# Changes to a nanobody designed against cyanate hydratase

The target was cyanate hydratase from Streptophytina: MEGGGGERAVGVVRRLMAAKAESRKSFSEIGEEAGLTNVYVAQLLRRQAQLKPETAPALRAAVPGLTDDLVALMMEPPFRSYHPDIVHEPAIYRLNEAVMHFGESIKEIINEEFGDGIMSAIDFYCSVDKVQGADGKDRVVVTFDGKYLPYSEQRSDHMMSRLTRKTS

Starting nanobody (numbered sequentially, as is the target): QVQLVESGGGLVQAGGSLRLSCAASGIAVSEYSMAWYRQDPGKQRALVARILRSGRTNYDDSVKGRFTISRDNAKNTVHLQMNSLKPEDTAVYYCNALRVSLRLNYWGQGTQVTVSS

A model of the two together, with the target as the first chain:
């Protein structure tokens, strides 16, 4: 079940990445053409995001190798996962380290400016940009832009699954 | 403050040429996807030509081979060379600067191009 679904997903991802390679475009170039963040383009082609019908025409224009059957597969709900070993990749664990090292300060500022809550990773935009610093050297900018979500007050009369629907 | 100022529009006879210019201030054109759009009366703006941050270009099929978009980073300008103009090229042309990752989208005020038969 998991192995069968995972093997089909790997095969589809290989075909999607081949279509990108044939286009000779970067994730950033595809994103600029399709109106998507570069990370989201990567998520679509890695089957970590679901392609919406309204987005498909622009993505297909940007990546001509996307066949009808690939587009249909991209519109199915994906199985979201990641390789456990990604935490050992230095480019990634440095981001985790930054979150942990600065995390208390980040939370304090969120509290002051928004309230007790979080930044959504569902209503969320992620991008990686190359910018030049004042010293002329390249800098990596990772943007996390997510909806502010306050914690709900867990009142028993608000537990919607336990509310009785009134009959007229 | 970001400004995009178009120039170079005007009246030209069919078969003629025009060179549109877009002078940018407040942004570096090298950091944006720069484009020219046209607007016909009663219609939404339509893409004519685009140059990505990488330098890759895209053209609407109706202008391929006749129009060339270019960018001059040193002068912070974008150009549209319009050759072999036809009466159907008559429209208001707008300069656009887009950076998807930052949700930044800027427009100029437009320049009229009129091609007489």
């Amino acid at each position: 079940m998991e192995g069968g679904g995972g093997e089909r997903a790997v095969g589809v991802v290989r075909r999607l990445m081949a279509a990108k390679a044939e286009s000779r475009k970067s994730f950033s170039e595809i994103g600029e053409e399709a109106g998507l963040t570069n990370v989201y383009v990567a998520q679509l082609l890695r089957r970590q995001a679901q392609l919406k019908p309204e987005t498909a025409p622009a993505l297909r224009a940007a990546v001509p190798g996307l066949t009808d059957d690939l587009v249909a597969l991209m519109m199915e709900p994906p199985f979201r996962s990641y390789h456990p070993d990604i935490v050992h990749e230095p480019a990634i664990y440095r981001l985790n380290e930054a979150v942990m090292h600065f995390g208390e300060s980040i939370k304090e500022i969120i509290n002051e400016e928004f309230g007790d809550g979080i930044m959504s990773a569902i209503d969320f935009y992620c991008s990686v940009d190359k910018v030049q610093g004042a010293d002329g050297k390249d800098r990596v900018v990772v943007t996390f832009d997510g909806k502010y979500l306050p914690y709900s007050e867990q009142r028993s009369d608000h537990m919607m699954s336990r509310l009785t629907r009134k009959t007229s | 403050q970001v400004q995009l100022v178009e120039s170079g529009g005007g009246l030209v006879q069919a078969g003629g040429s025009l060179r549109l210019s877009c002078a940018a201030s407040g942004i570096a054109v090298s950091e944006y996807s720069m484009a020219w759009y046209r607007q016909d009366p009663g219609k939404q703006r339509a893409l004519v030509a685009r140059i990505l941050r990488s330098g890759r270009t895209n053209y609407d099929d109706s202008v391929k081979g006749r129009f060339t978009i270019s960018r001059d980073n040193a002068k912070n300008t974008v150009h549209l060379q319009m050759n072999s103009l036809k009466p159907e090229d008559t429209a208001v042309y707008y300069c656009n600067a887009l950076r998807v990752s930052l949700r930044l989208n800027y427009w100029g005020q437009g320049t009229q191009v009129t091609v007489s038969s």

All structures and outcomes came from computational predictions, and none was measured.

## Candidate 1: R53S+N58W

Both changes lay in the binder's CDR2. R53 had formed salt bridges with target E32 and D129, plus packing and a backbone hydrogen bond with E32, while N58 had hydrogen-bonded to target E33. Together, the changes made predicted binding far worse, and the starting design remained the parent sequence.

The candidate could not be placed reliably on the target. Losing a positive charge beside acidic residues was a plausible cause, but the two changes were not separated.

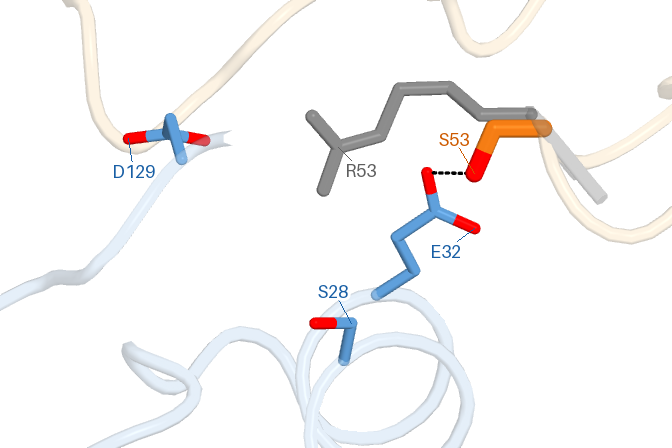
R53S near target S28, E32 and D129, with the old side chain gray, the new one orange and target residues blue. Each close-up shows one of several predicted models, with close polar atoms joined by dashes; the text goes by what most predictions agree on, which may be fewer bonds.

## Candidate 2: L52F

Binder L52, in CDR2, had packed against target E29, E32 and E33. Changing it to phenylalanine sharply lowered predicted affinity, so leucine stayed. No dependable bound structure emerged, possibly because a rigid ring did not fit the space that leucine filled against this helix.

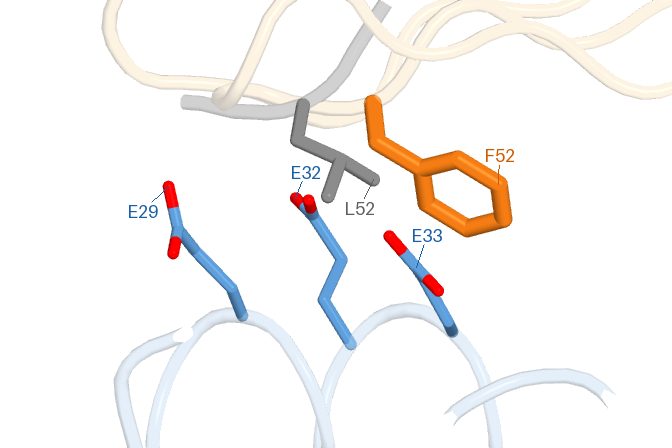
L52F with target E29, E32 and E33.

## Candidate 3: V100K

In the binder's CDR3, V100 had rested on target loop residues G35 and L36. The V100K variant was predicted to bind worse and was dropped. Its position on the target was uncertain, but a long, charged side chain may have been ill suited to a small packing site.

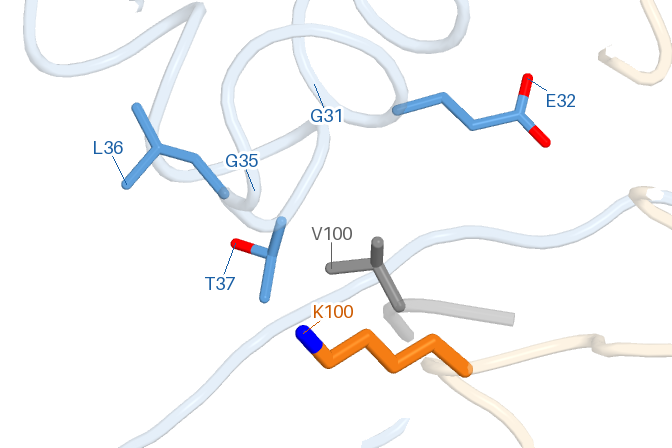
V100K with target G31, E32, G35, L36 and T37.

## Candidate 4: R56K

Binder R56, in CDR2, had hydrogen-bonded to the backbone of target R24, lain against K25 and formed a salt bridge with E29. With lysine in its place, the expected result was a large loss of binding, and the parent sequence was retained. The binding mode was unresolved. Since lysine is also positive, charge alone appeared insufficient here.

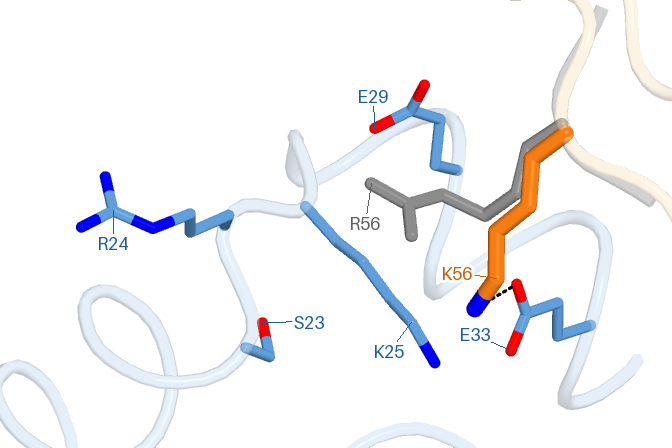
R56K with target R24, K25 and E29.

## Candidate 5: R99H

Binder R99, in CDR3, had formed a salt bridge with target strand residue D129. R99H made the nanobody bind better in the prediction and entered the parent sequence.

H99 only grazed D129, and binder V100 lost its packing against target G35. These reduced contacts did not explain the gain, though they suggested that the R99 salt bridge was dispensable.

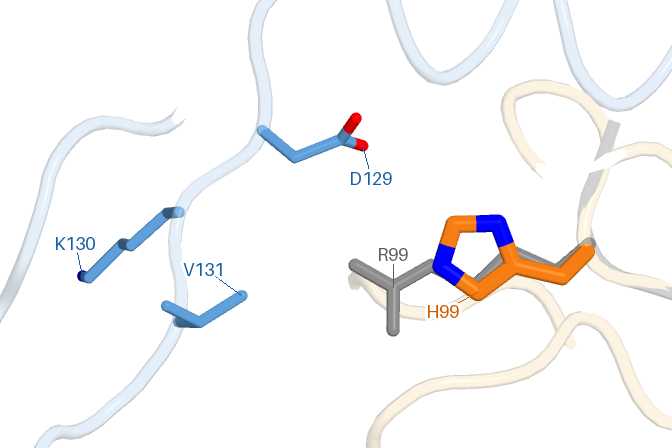
R99H with target D129, K130 and V131.

## Candidate 6: S54T

In CDR2, binder S54 had hydrogen-bonded to target E29 and packed against it. Threonine lowered predicted affinity and was not adopted. T54 kept both interactions, so the contacts offered no explanation, although its extra methyl group may have been awkward to accommodate.

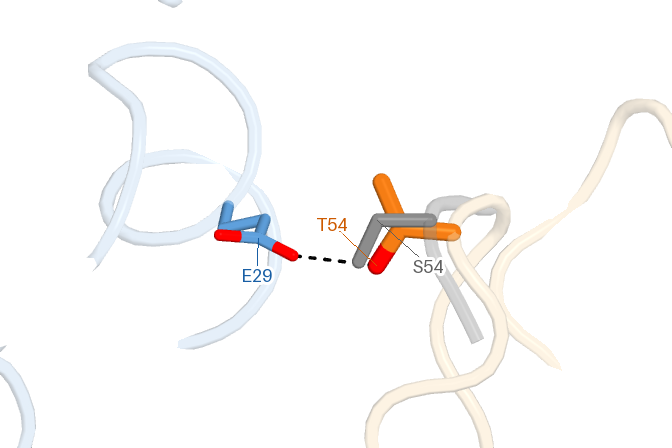
S54T with target E29.

## Candidate 7: S101G

Binder S101, in CDR3, had hydrogen-bonded to target D129. The S101G variant was predicted to bind better and was kept alongside R99H. G101 made a backbone hydrogen bond to target S127 instead. Glycine's flexibility may have let the loop settle differently against the strand.

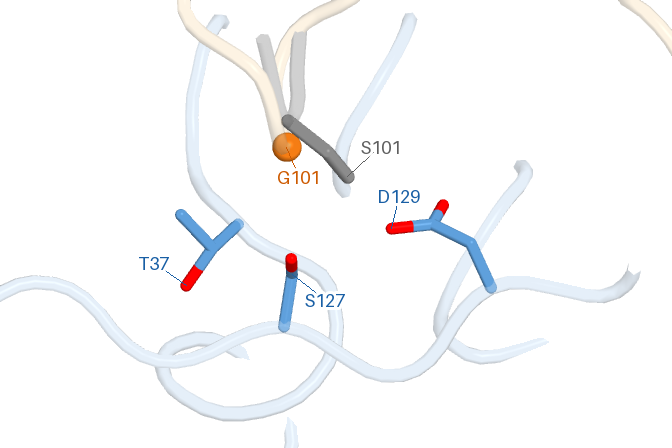
S101G with target T37, S127 and D129.

## Candidate 8: L52M

Binder L52 still lay against target E29, E32 and E33 in the parent sequence. With methionine there, the computed result was a large loss of binding, and the change was discarded. No reliable bound arrangement was found. Taken with L52F, this suggested that leucine's branched shape mattered beyond its hydrophobicity.

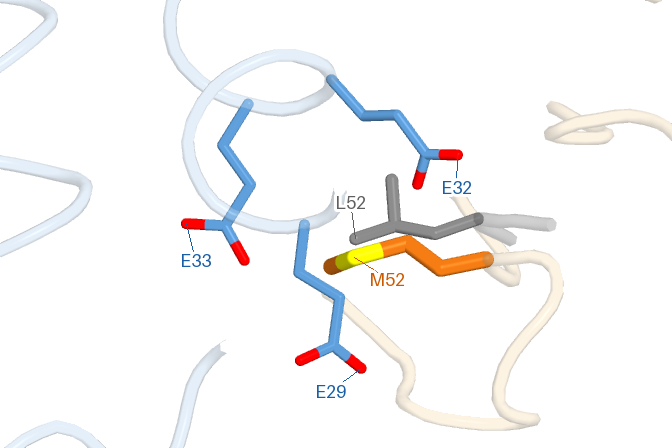
L52M with target E29, E32 and E33.

## Candidate 9: R56K

R56K recurred in the parent sequence now carrying R99H+S101G, where binder R56 still contacted target R24, K25 and E29. The change made modelled binding worse, and arginine was retained.

This time the contacts could be read. K56 kept the hydrogen bond to the R24 backbone and the E29 salt bridge, but packed against E29 rather than K25. Arginine's broad, flat guanidinium group probably spanned this junction of loop and helix better.

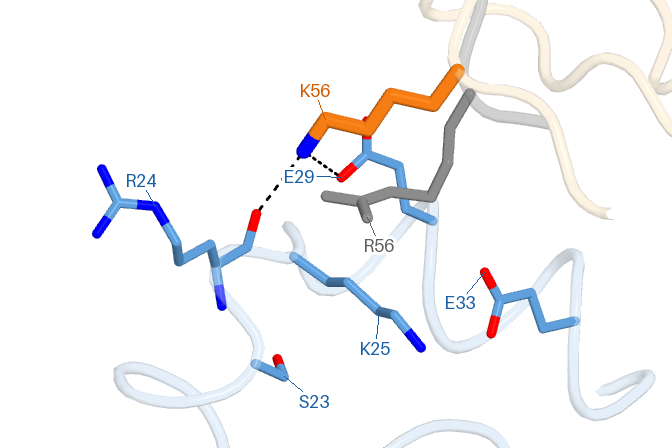
R56K with target S23, R24, K25, E29 and E33.

## Candidate 10: R103M

Binder R103, in CDR3, had leaned on target Y125 and formed a salt bridge with D145. Methionine greatly reduced predicted affinity and was rejected. M103 made no persistent contact with the target, suggesting that the charge pairing had also held the side chain against Y125.

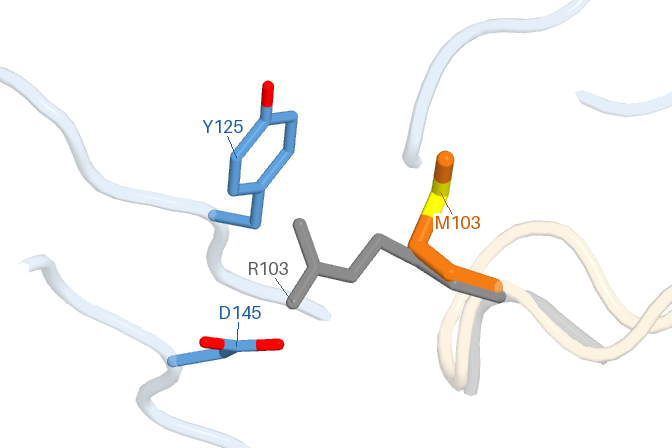
R103M with target Y125 and D145.

## Candidate 11: R53Y

Binder R53 had paired with the charges of target E32 and D129, also engaging E32 through packing and a backbone hydrogen bond. The R53Y variant was predicted to bind far worse and was dropped. Its placement was unreliable. Tyrosine cannot replace those salt bridges, and this single change supported the idea that losing R53 had also harmed R53S+N58W.

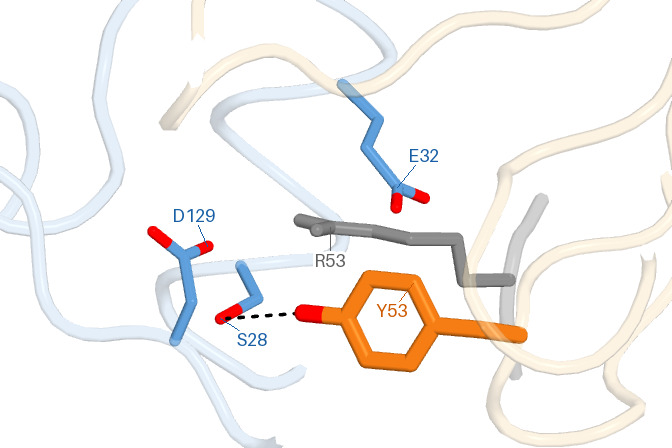
R53Y with target S28, E32 and D129.

## Candidate 12: S33M

In the binder's CDR1, S33 had packed against target E32. With methionine substituted, the expected result was an improvement in binding, and S33M joined the parent sequence.

M33 remained against E32. Elsewhere, binder R50 gained packing with target E33 as binder N58 lost it, and binder V100 came to rest on target E32. The larger side chain may have filled space and improved the fit around this helix.

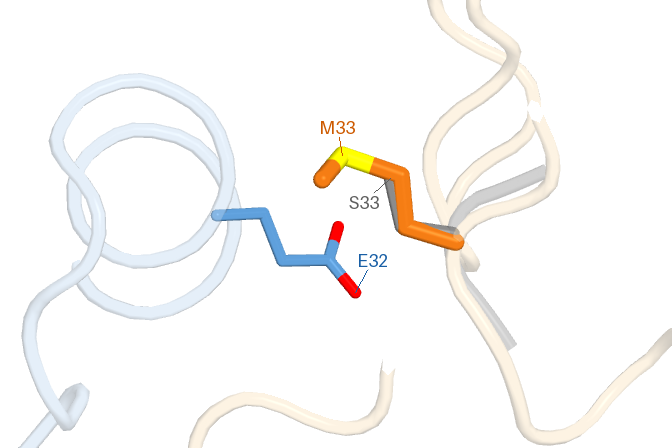
Binder change S33M with target E32.

## Candidate 13: G101N+L102Y

In the current parent sequence's CDR3, G101 only brushed target T37 and S127, while L102 lay against target T143. G101N+L102Y made predicted binding stronger, and both changes were carried forward.

N101 packed against target T37, S127 and D129 and hydrogen-bonded to D129 and the N38 backbone. Y102 exchanged the T143 contact for packing and a hydrogen bond with D129. Amide and hydroxyl donors plausibly suited this acidic site, but neither change could be credited alone.

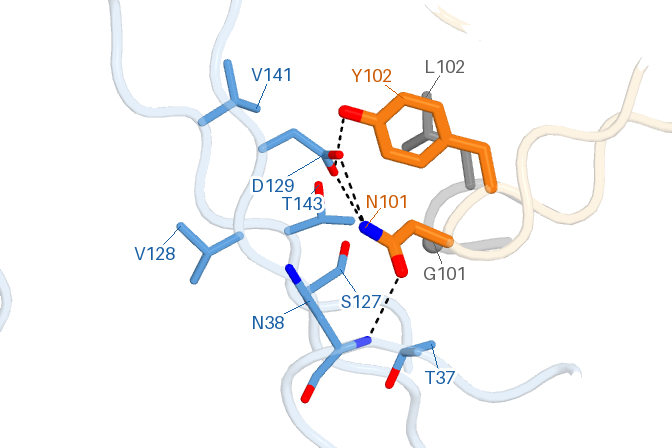
G101N+L102Y with target T37, N38, S127, D129 and T143.

## Candidate 14: T57L

Binder T57, in CDR2, had made no lasting contact with the target. Leucine left predicted affinity about the same, and the parent sequence stood. L57 did not engage the target either, which probably explained the neutral result.

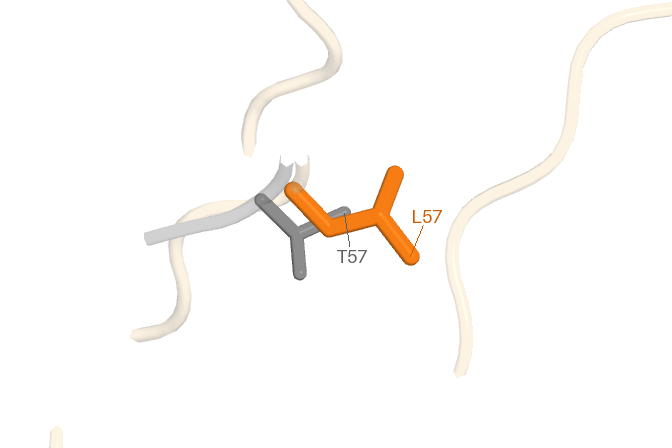
T57L, with no target residue near enough to be drawn.

## Candidate 15: R56N

Binder R56 had hydrogen-bonded to the target's R24 backbone, packed against K25 and E29, and formed a salt bridge with E29. The R56N variant was computed to bind far worse and was set aside. N56 made only a hydrogen bond to E29, apparently lacking both the reach for the loop and the charge for a salt bridge.

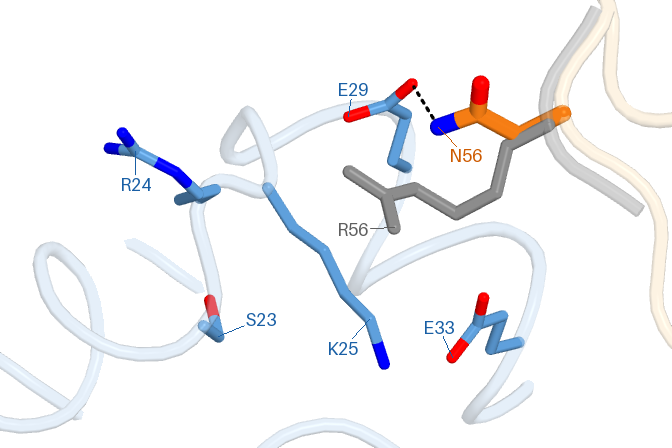
R56N with target R24, K25 and E29.

## Final sequence and target preferences

The best design carried S33M+R99H+S101N+L102Y relative to the start. It was predicted to bind far better than the starting nanobody, with a confidently modelled interface.

Final sequence: QVQLVESGGGLVQAGGSLRLSCAASGIAVSEYMMAWYRQDPGKQRALVARILRSGRTNYDDSVKGRFTISRDNAKNTVHLQMNSLKPEDTAVYYCNALHVNYRLNYWGQGTQVTVSS

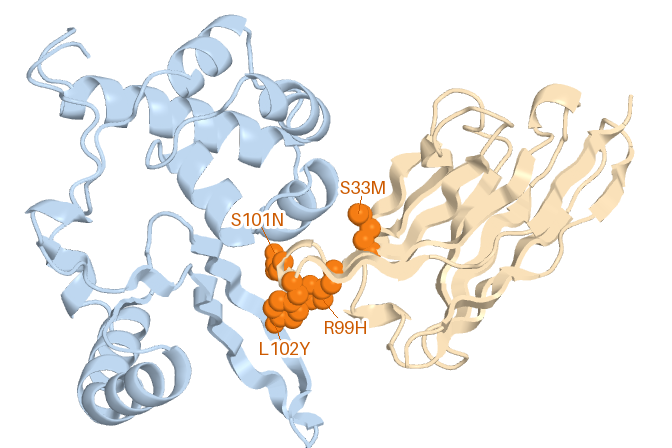
The final complex, with the target pale blue, the binder pale orange and side chains that differ from the start as orange spheres.

The predictions favored a binder that met the target's acidic helix (E29, E32 and E33) with positive charge and closely fitted side chains. In CDR2, this meant arginine at 53 to bridge target E32 and D129, arginine at 56 to link target E29 with the R24 backbone, leucine at 52 for packing and a small serine at 54 for hydrogen bonding. In CDR1, methionine was preferred to serine at 33.

In CDR3, the predictions favored compact valine at 100, histidine over arginine at 99, and the neutral hydrogen-bond donors N101 and Y102, as a pair, against target D129. Arginine was preferred to methionine at 103, although it was not among the final interface contacts.

The changes to avoid, by these predictions, were replacing binder R53, R56 or R103 and placing lysine at 100. Even the conservative changes L52M, S54T and R56K weakened modelled binding, suggesting that the acidic helix and its adjoining loop selected for side-chain shape as well as charge.